Swapping side chains in an antibody against a bacterial monooxygenase

The starting design is an antibody Fv whose loops lie across strands, a helical stretch and a loop of its target, an antibiotic biosynthesis monooxygenase from Pseudomonadaceae. Every structure and change in binding described here is computed, not measured.

Target: MSPSAIAIVRVQAFPGQGSALGAHLNELLDQVRQQPGCQSGELRALAADRWQVQTRWASQADLEAHLSGSKAQQWLGRLGCGELAQGLEFESRSAD

Starting design: VH: QVQLVQSGAEVKKPGSSVKVSCKASGYTRTTVNIHWVRQAPGQGLEWMGEILPVIQYADYNQRFKGRVTITADESTSTAYMELSSLRSEDTAVYYCARYTFEYGYGTGIWGQGTLVTVSS VL: DIVMTQTPLSLSVTPGQPASISCRSSQSLQKGPDYHLLHWYLQKPGQSPQLLIYEASKRASGVPDRFSGSGSGTDFTLKISRVEAEDVGVYYCMQRRKLPYTFGQGTKLEIK

Co-folded model of the target and the binder:
């Protein structure tokens, strides 16, 4: 089955905190994979202090429900506001 | 190249509200935080708040407690700042600004500013 | 709130001469050993602010190398090695260490 939505989050660690951020993101990703409609999740190092989280969702609606949920706002908000990392960038697209 | 284009100047009465828009134009696939900053005539810059549009997560300067609401519409790539219970001291140019990764998540792209004049 | 104090508030500089602007914060802006959440902006007359220096010492894209930033903890400096006519405007430091983010009061640079 082709996934209908892909979300990409790129996270920049504070200098020297790349390994710690990666370990934290890996733990968070385990929780994201359990969300309704989540089909897969991958964590990749882009650089020493930069990570990418890619998740695949059965539908755009499942992705949007996740993004509107309190857990997503809790962890993405903290990453995006420089609480755990310098910030984040978000991208989404339809899967082909 | 992304540009931020803001709505036009407004003249308002005390006690009313204003809603300023900030539209991202140009090609971008990446969503990042949008800040709102104001500048009273002849004065310095004052941070009002920010939003992460993808999840509608907003933080506010508590000096504006309850008077400012920052929202975003992903479908139109537009952020909004609404300031209520306007006073003459709220006369200012209101700017939106966009983080980018390139600048350590500092605000590298600014809108042209929107003058809001509050007069009785 | 973190208070950001700039000195001087006004500068008048002969073209080609150096300029130096100090910014002091009421609390440390340090997030890591060599990492400070302090930015510098220039607002040219009639324009929106533009980012000059981020993370205390890194130049934004397109910013000439005559601009440099330094400092640590609570004390930071912006230097212009040779002031040019296009450098006129108001310079602001800004901290992103703690909410609410705050700016210094500004330093107006003029050409003598």
């Amino acid at each position: 089955m082709s996934p209908s939505a892909i979300a990409i989050v790129r996270v920049q660690a504070f200098p020297g905190q790349g390994s710690a951020l990666g370990a934290h993101l890996n733990e968070l990703l385990d929780q994201v994979r359990q969300q309704p409609g989540c089909q897969s999740g991958e964590l990749r190092a882009l650089a020493a202090d930069r990570w990418q989280v890619q998740t695949r969702w059965a539908s755009q609606a499942d992705l949007e429900a996740h993004l509107s949920g309190s857990k997503a706002q809790q962890w993405l908000g903290r990453l995006g506001c420089g609480e755990l990392a310098q910030g984040l960038e978000f991208e989404s697209r339809s899967a082909d | 190249q992304v540009q931020l284009v803001q709505s036009g100047a407004e003249v308002k009465k005390p006690g009313s509200s204003v809603k300023v828009s900030c539209k991202a134009s140009g090609y971008t696939r990446t969503t990042v935080n949008i800040h709102w900053v104001r500048q009273a005539p002849g004065q310095g810059l004052e941070w009002m708040g920010e939003i992460l549009p993808v999840i509608q997560y907003a933080d506010y300067n508590q000096r504006f407690k309850g008077r400012v609401t920052i929202t975003a519409d992903e479908s139109t790539s537009t952020a909004y700042m609404e300031l209520s219970s306007l006073r003459s001291e709220d006369t200012a140019v209101y700017y939106c600004a966009r983080y980018t990764f390139e600048y350590g998540y500092g605000t590298g792209i600014w809108g042209q500013g929107t003058l809001v004049t509050v007069s009785s | 709130d973190i208070v950001m104090t700039q000195t001087p508030l006004s500068l008048s500089v002969t073209p080609g001469q150096p300029a130096s602007i100090s910014c002091r914060s009421s609390q440390s802006l340090q997030k890591g050993p060599d990492y400070h959440l302090l930015h510098w902006y220039l607002q040219k007359p009639g324009q929106s602010p533009q980012l000059l220096i981020y993370e205390a010492s890194k130049r934004a894209s397109g910013v000439p190398d005559r601009f440099s930033g330094s400092g640590s903890g609570t004390d930071f400096t912006l230097k212009i090695s040779r002031v040019e006519a296009e450098d006129v405007g108001v310079y602001y430091c800004m901290q992103r260490r703690k909410l609410p983010y705050t700016f210094g009061q500004g330093t107006k640079l003029e050409i003598k």

Numbering is sequential along each chain. Heavy-chain T31 forms a backbone-to-backbone hydrogen bond with target F90, while heavy-chain R29, T30, V32 and F101 gather around target E89 and E91. Heavy-chain V54, I55 and Y57 meet the helical stretch, and light-chain K31 and Y35 rest against target F14.

1. Which direction does binding move with heavy-chain T31L? Prediction: sharply downward, so the starting design remains the incumbent, our best so far. The candidate cannot be placed reliably on the target. Leucine retains the backbone groups that bond to target F90, but the smaller, strand-favoring threonine may be better at holding them in position.

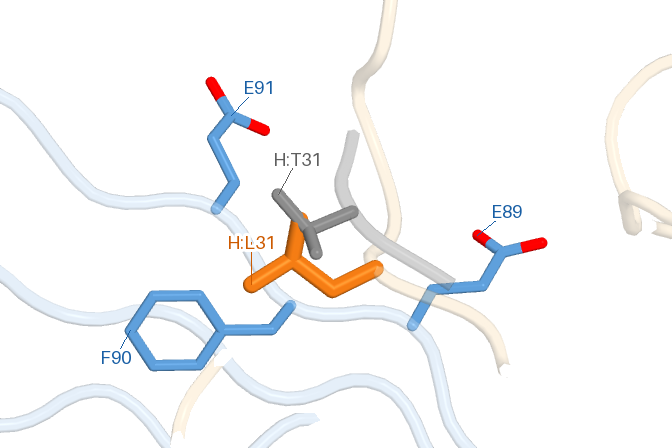
Heavy-chain T31L is laid onto the earlier pose near target E89, F90 and E91, with the old side chain gray, the new one orange and target residues blue. Each close-up shows one of several predicted models, with close polar atoms joined by dashes; the text counts only contacts that most of the models share.

2. How does heavy-chain D59S change affinity for the target? Prediction: it probably raises it, and this candidate becomes the incumbent. Aspartate and serine both only graze target C81. Elsewhere, heavy-chain Y99 gains a hydrogen bond to the backbone of target G80, and heavy-chain Y105 to target R50. The smaller, uncharged side chain may therefore help indirectly, by letting nearby loops settle.

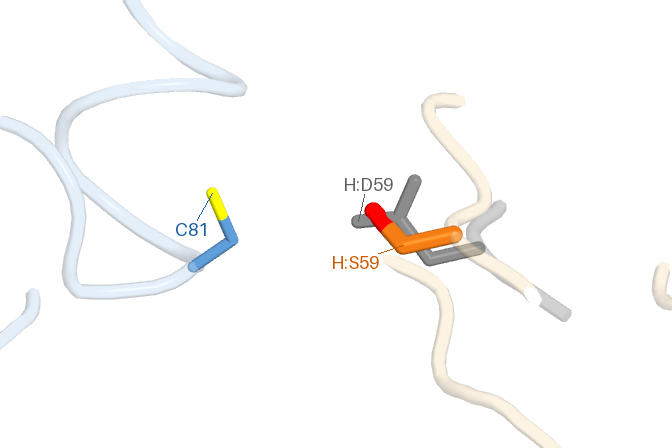
Heavy-chain D59S is shown beside target C81.

3. Would a candidate with heavy-chain Y57L and light-chain G32Y bind more weakly than the incumbent, or more strongly? Prediction: more strongly, most likely, and both swaps carry forward. The leucine keeps the old tyrosine's contact with target G77 but gives up Q73. On the light chain, a glycine with no lasting contact becomes a ring lying against target F14 and Q17. That added surface may outweigh heavy-chain contacts lost with target L67, L76 and G80, though this comparison cannot divide the credit.

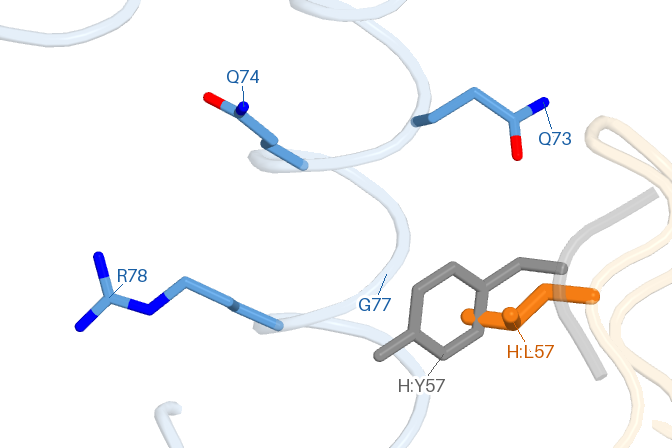
Heavy-chain Y57L is shown with target Q73, Q74, G77 and R78.

4. Is the light-chain Y32P candidate worse at binding than the incumbent? Prediction: yes, far worse. The proline's backbone hydrogen-bonds to target Q17, but the tyrosine's packing against target F14 and Q17 disappears. Losing the aromatic surface is a plausible cause, and proline may also constrain the loop awkwardly.

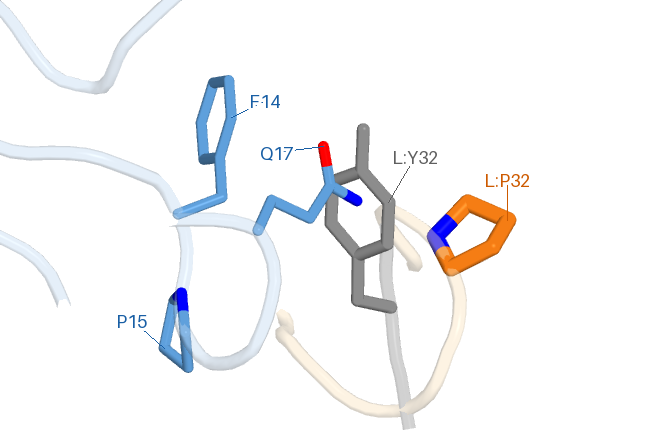
Light-chain Y32P is shown with target F14, P15 and Q17.

5. Is a candidate with heavy-chain L57Y and Y105F better, worse or the same at binding, compared with the incumbent? Prediction: worse. The restored tyrosine only brushes target Q73 and C81, whereas leucine sits against G77. Heavy-chain F105 still meets target Q12 and Q86, but loses the packing against G87 and L88 and the hydrogen bonds to R50 and the G87 backbone. From this pair alone, either swap could be responsible.

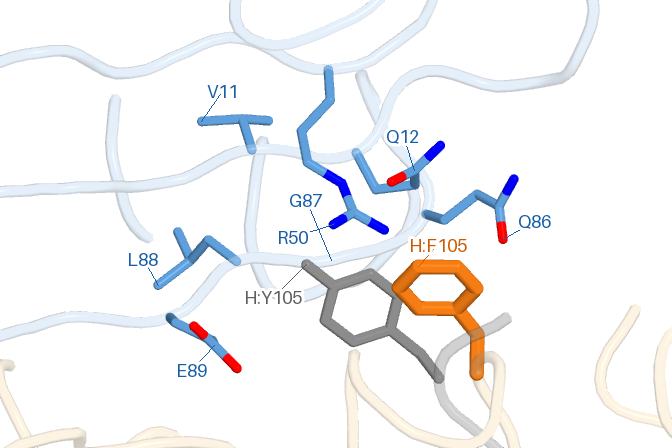
Heavy-chain Y105F is shown with target Q12, R50 and Q86 through E89.

6. What does heavy-chain Y105F alone do to affinity? Prediction: it leaves it about the same, and the incumbent stays. The ring keeps its contacts with target Q12, Q86, G87 and L88, while heavy-chain F101 picks up target R10 and V11. The tyrosine's hydrogen bonds thus look dispensable, which points to heavy-chain L57Y as the liability in the previous pair.

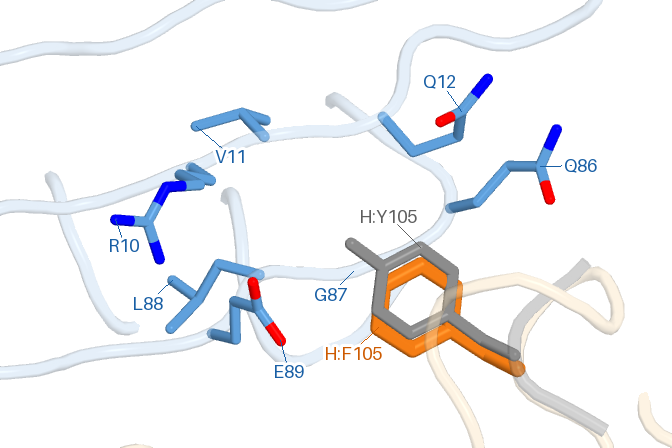
Heavy-chain Y105F is shown with target R10 through Q12 and Q86 through E89.

7. Which way does binding move with heavy-chain F101E? Prediction: downward. Phenylalanine lies against target R50 and E89. Glutamate loses the R50 contact and brings its negative charge close to that of E89, so repulsion and the missing ring probably both contribute.

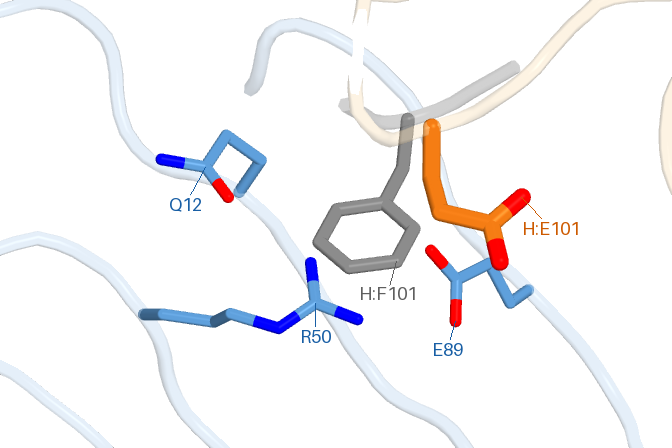
Heavy-chain F101E is shown with target Q12, R50 and E89.

8. How do heavy-chain T30L and light-chain E55H together change affinity? Prediction: they probably lower it a great deal. The threonine rests on target E89, but leucine finds no stable partner, and neighboring heavy-chain R29 loses its packing against target E91. Light-chain position 55 only skims target Q86 with either residue. A disturbed heavy-chain loop is a reasonable inference, although the light chain's change in charge could also matter.

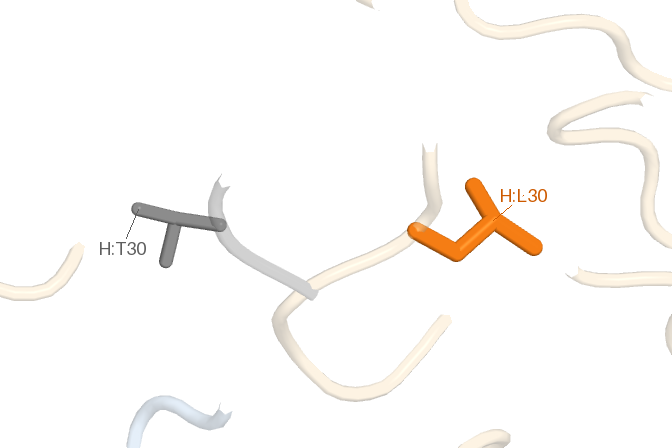
Heavy-chain T30L is shown with the old binder laid onto the new pose and no target residue near enough to draw.

9. Would the light-chain Y35R candidate bind more weakly than the incumbent, or more strongly? Prediction: much more weakly, most likely. Tyrosine fits against target F14, P15 and Q86, while the arginine candidate has no trustworthy pose from which to read contacts. A flexible, charged side chain is presumably a poor substitute for a flat ring beside phenylalanine and proline.

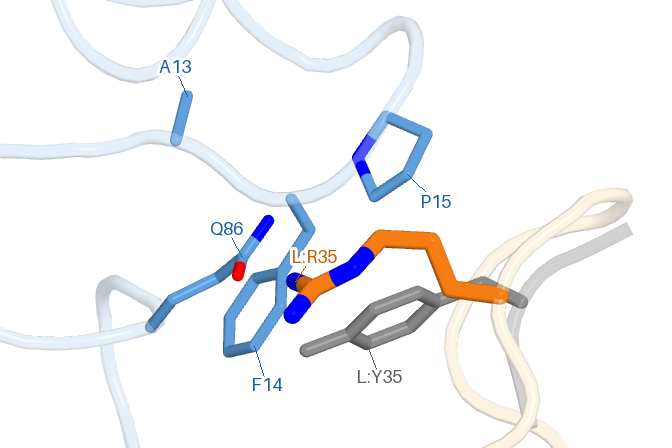
Light-chain Y35R is laid onto the earlier pose near target A13, F14, P15 and Q86.

10. Is a candidate with heavy-chain V54L and light-chain Y101W worse at binding than the incumbent? Prediction: yes, by a wide margin. Leucine keeps valine's contacts with target L67 and F90 and adds L76, while tryptophan, like the tyrosine before it, hardly reaches target C81. Heavy-chain Y105 lets go of target R50 and L88 as heavy-chain F101 gains target G87 and L88. Extra bulk may shift the fit, but these contacts do not explain so large a drop.

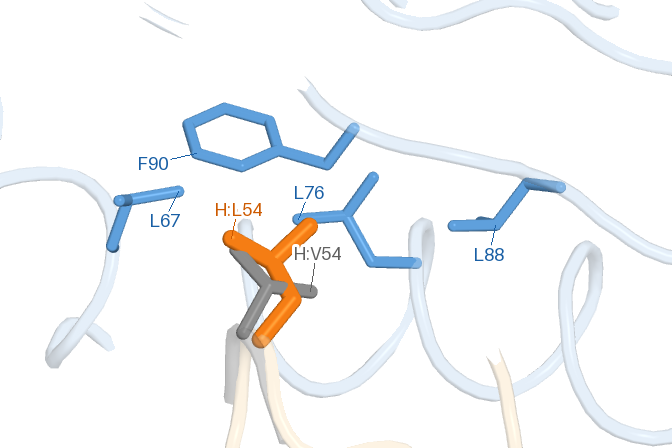
Heavy-chain V54L is shown with target L67, L76, L88 and F90.

11. With heavy-chain V54M and light-chain K31W, is binding better, worse or the same? Prediction: far worse. In the incumbent, the valine nestles against target L67 and F90, and the lysine lies along target F14 and hydrogen-bonds to the G82 backbone. The candidate's placement is too uncertain to interpret. Methionine may be too long, or tryptophan unable to reproduce lysine's polar reach, and we cannot separate the two.

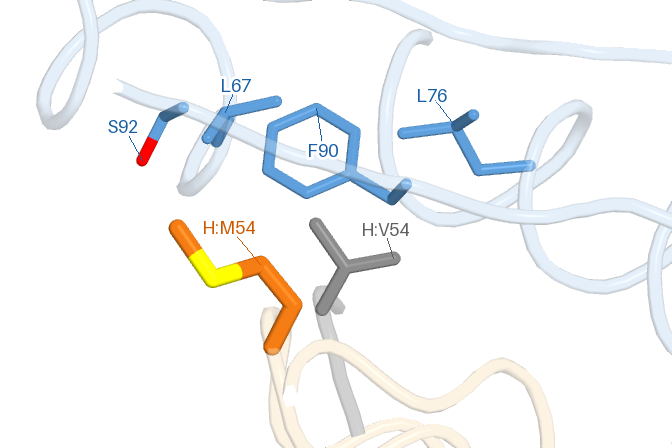
Heavy-chain V54M is shown with target L67, L76, F90 and S92.

12. What does heavy-chain R29H do to affinity? Prediction: it leaves it essentially alone, so the incumbent keeps arginine. Histidine leans on target E91 just as arginine does, suggesting that a shorter polar side chain can serve here. The hydrogen bond from heavy-chain Y105 to target R50 disappears, again at no evident cost.

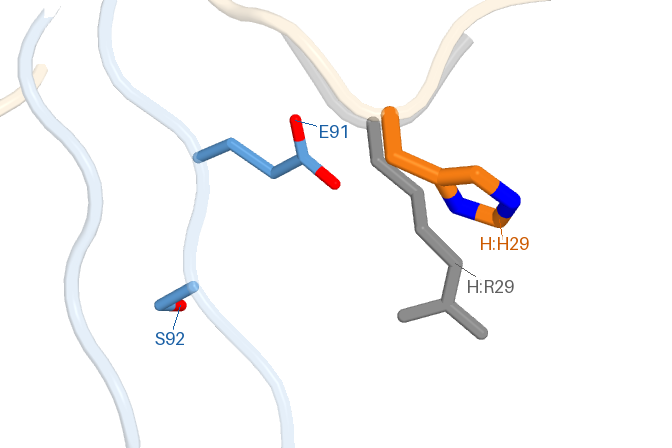
Heavy-chain R29H is shown with target E91 and S92.

13. Which direction does binding move with heavy-chain I55V and light-chain Y32S? Prediction: downward. Valine preserves isoleucine's contacts with target Q73 and L76, including the backbone hydrogen bond to Q73, and adds A72. Serine merely grazes target P15 and Q17, giving up the ring's packing against F14 and Q17. The missing ring is the likelier cause, consistent with the proline candidate, although neither swap is tested alone.

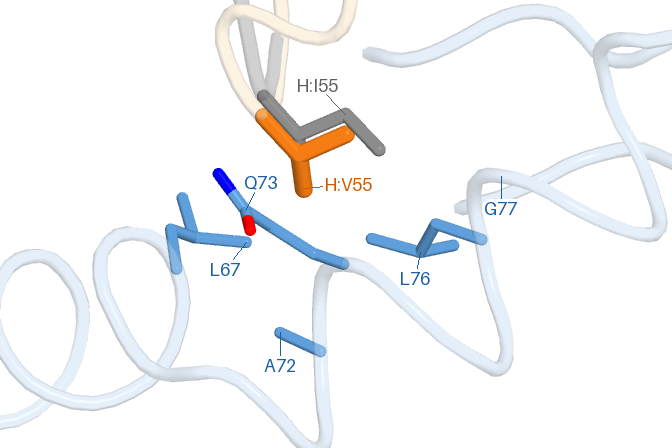
Heavy-chain I55V is shown with target L67, A72, Q73, L76 and G77.

14. How do heavy-chain R29F and Y105F change affinity? Prediction: they probably lower it. Arginine's packing against target E91 gives way to glancing contact with F90 and E91. Heavy-chain F105 holds target Q86, G87 and L88, but loses Q12 and the tyrosine's hydrogen bonds. Since Y105F alone is about neutral, suspicion falls on R29F, perhaps because a nonpolar ring suits the target's glutamate less than arginine or histidine does.

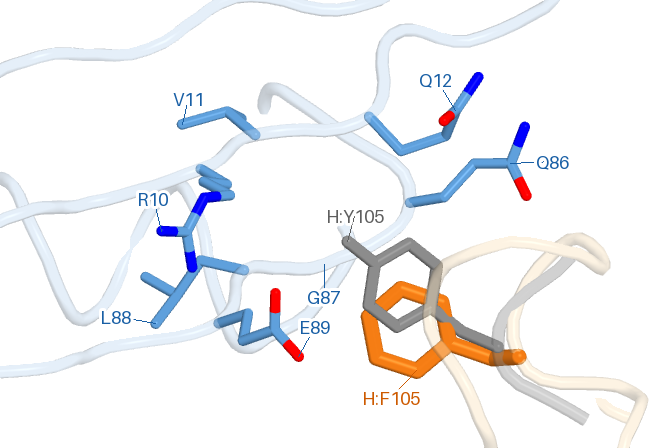
Heavy-chain Y105F is shown near target R10 through Q12 and Q86 through E89.

15. Would the heavy-chain L52I candidate bind more weakly than the incumbent, or more strongly? Prediction: more strongly, most likely, and it becomes the incumbent. Leucine touches target L88, whereas isoleucine settles against target G80. The two are equal in size, so the gain probably comes from shape: branching nearer the backbone may fit the helix surface that glycine leaves open.

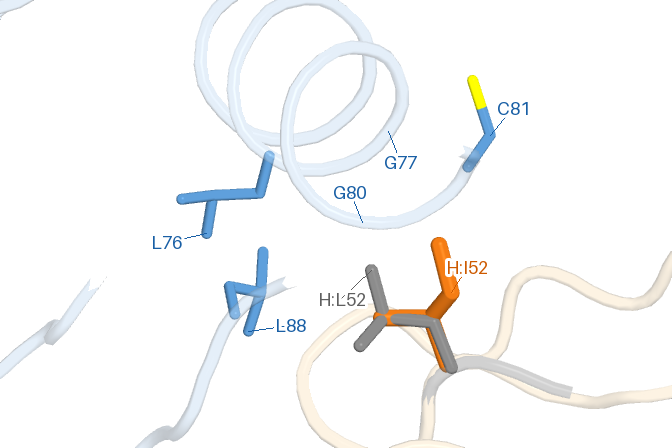
Heavy-chain L52I is shown with target L76, G77, G80, C81 and L88.

The best design overall combines heavy-chain L52I, Y57L and D59S with light-chain G32Y, and is predicted to bind far better than the start.

Final design: VH: QVQLVQSGAEVKKPGSSVKVSCKASGYTRTTVNIHWVRQAPGQGLEWMGEIIPVIQLASYNQRFKGRVTITADESTSTAYMELSSLRSEDTAVYYCARYTFEYGYGTGIWGQGTLVTVSS VL: DIVMTQTPLSLSVTPGQPASISCRSSQSLQKYPDYHLLHWYLQKPGQSPQLLIYEASKRASGVPDRFSGSGSGTDFTLKISRVEAEDVGVYYCMQRRKLPYTFGQGTKLEIK

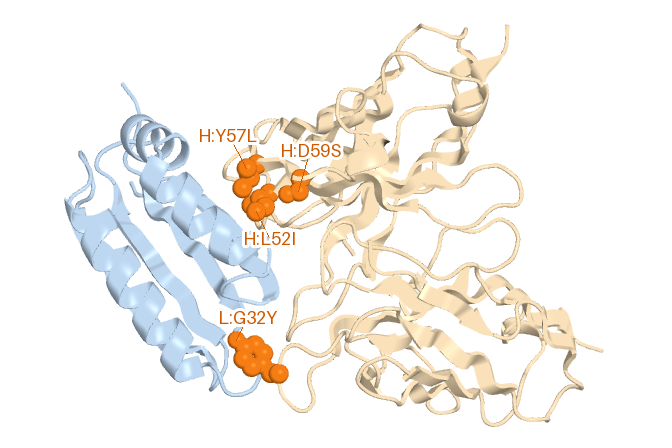
The final complex is shown with the target pale blue, the binder pale orange and the side chains that differ from the start as orange spheres.

So what does this target want from a binder? Along its strand from E89 to E91, the predictions favor heavy-chain threonines at 30 and 31, with the backbone of 31 bonded to target F90, plus arginine or histidine at 29 and phenylalanine at 101. Against its helical stretch, they favor aliphatic heavy-chain residues, I52, V54, I55 and L57, with a small, neutral serine at 59. Around target F14, they favor light-chain tyrosines at 32 and 35, alongside K31. At heavy-chain 105, either tyrosine or phenylalanine serves.

The predictions argue against an acid beside target E89, leucine at heavy-chain 31, and removing either light-chain ring near target F14. Larger residues at heavy-chain 30 and 54 or light-chain 31 also look risky, though that evidence comes only from paired swaps.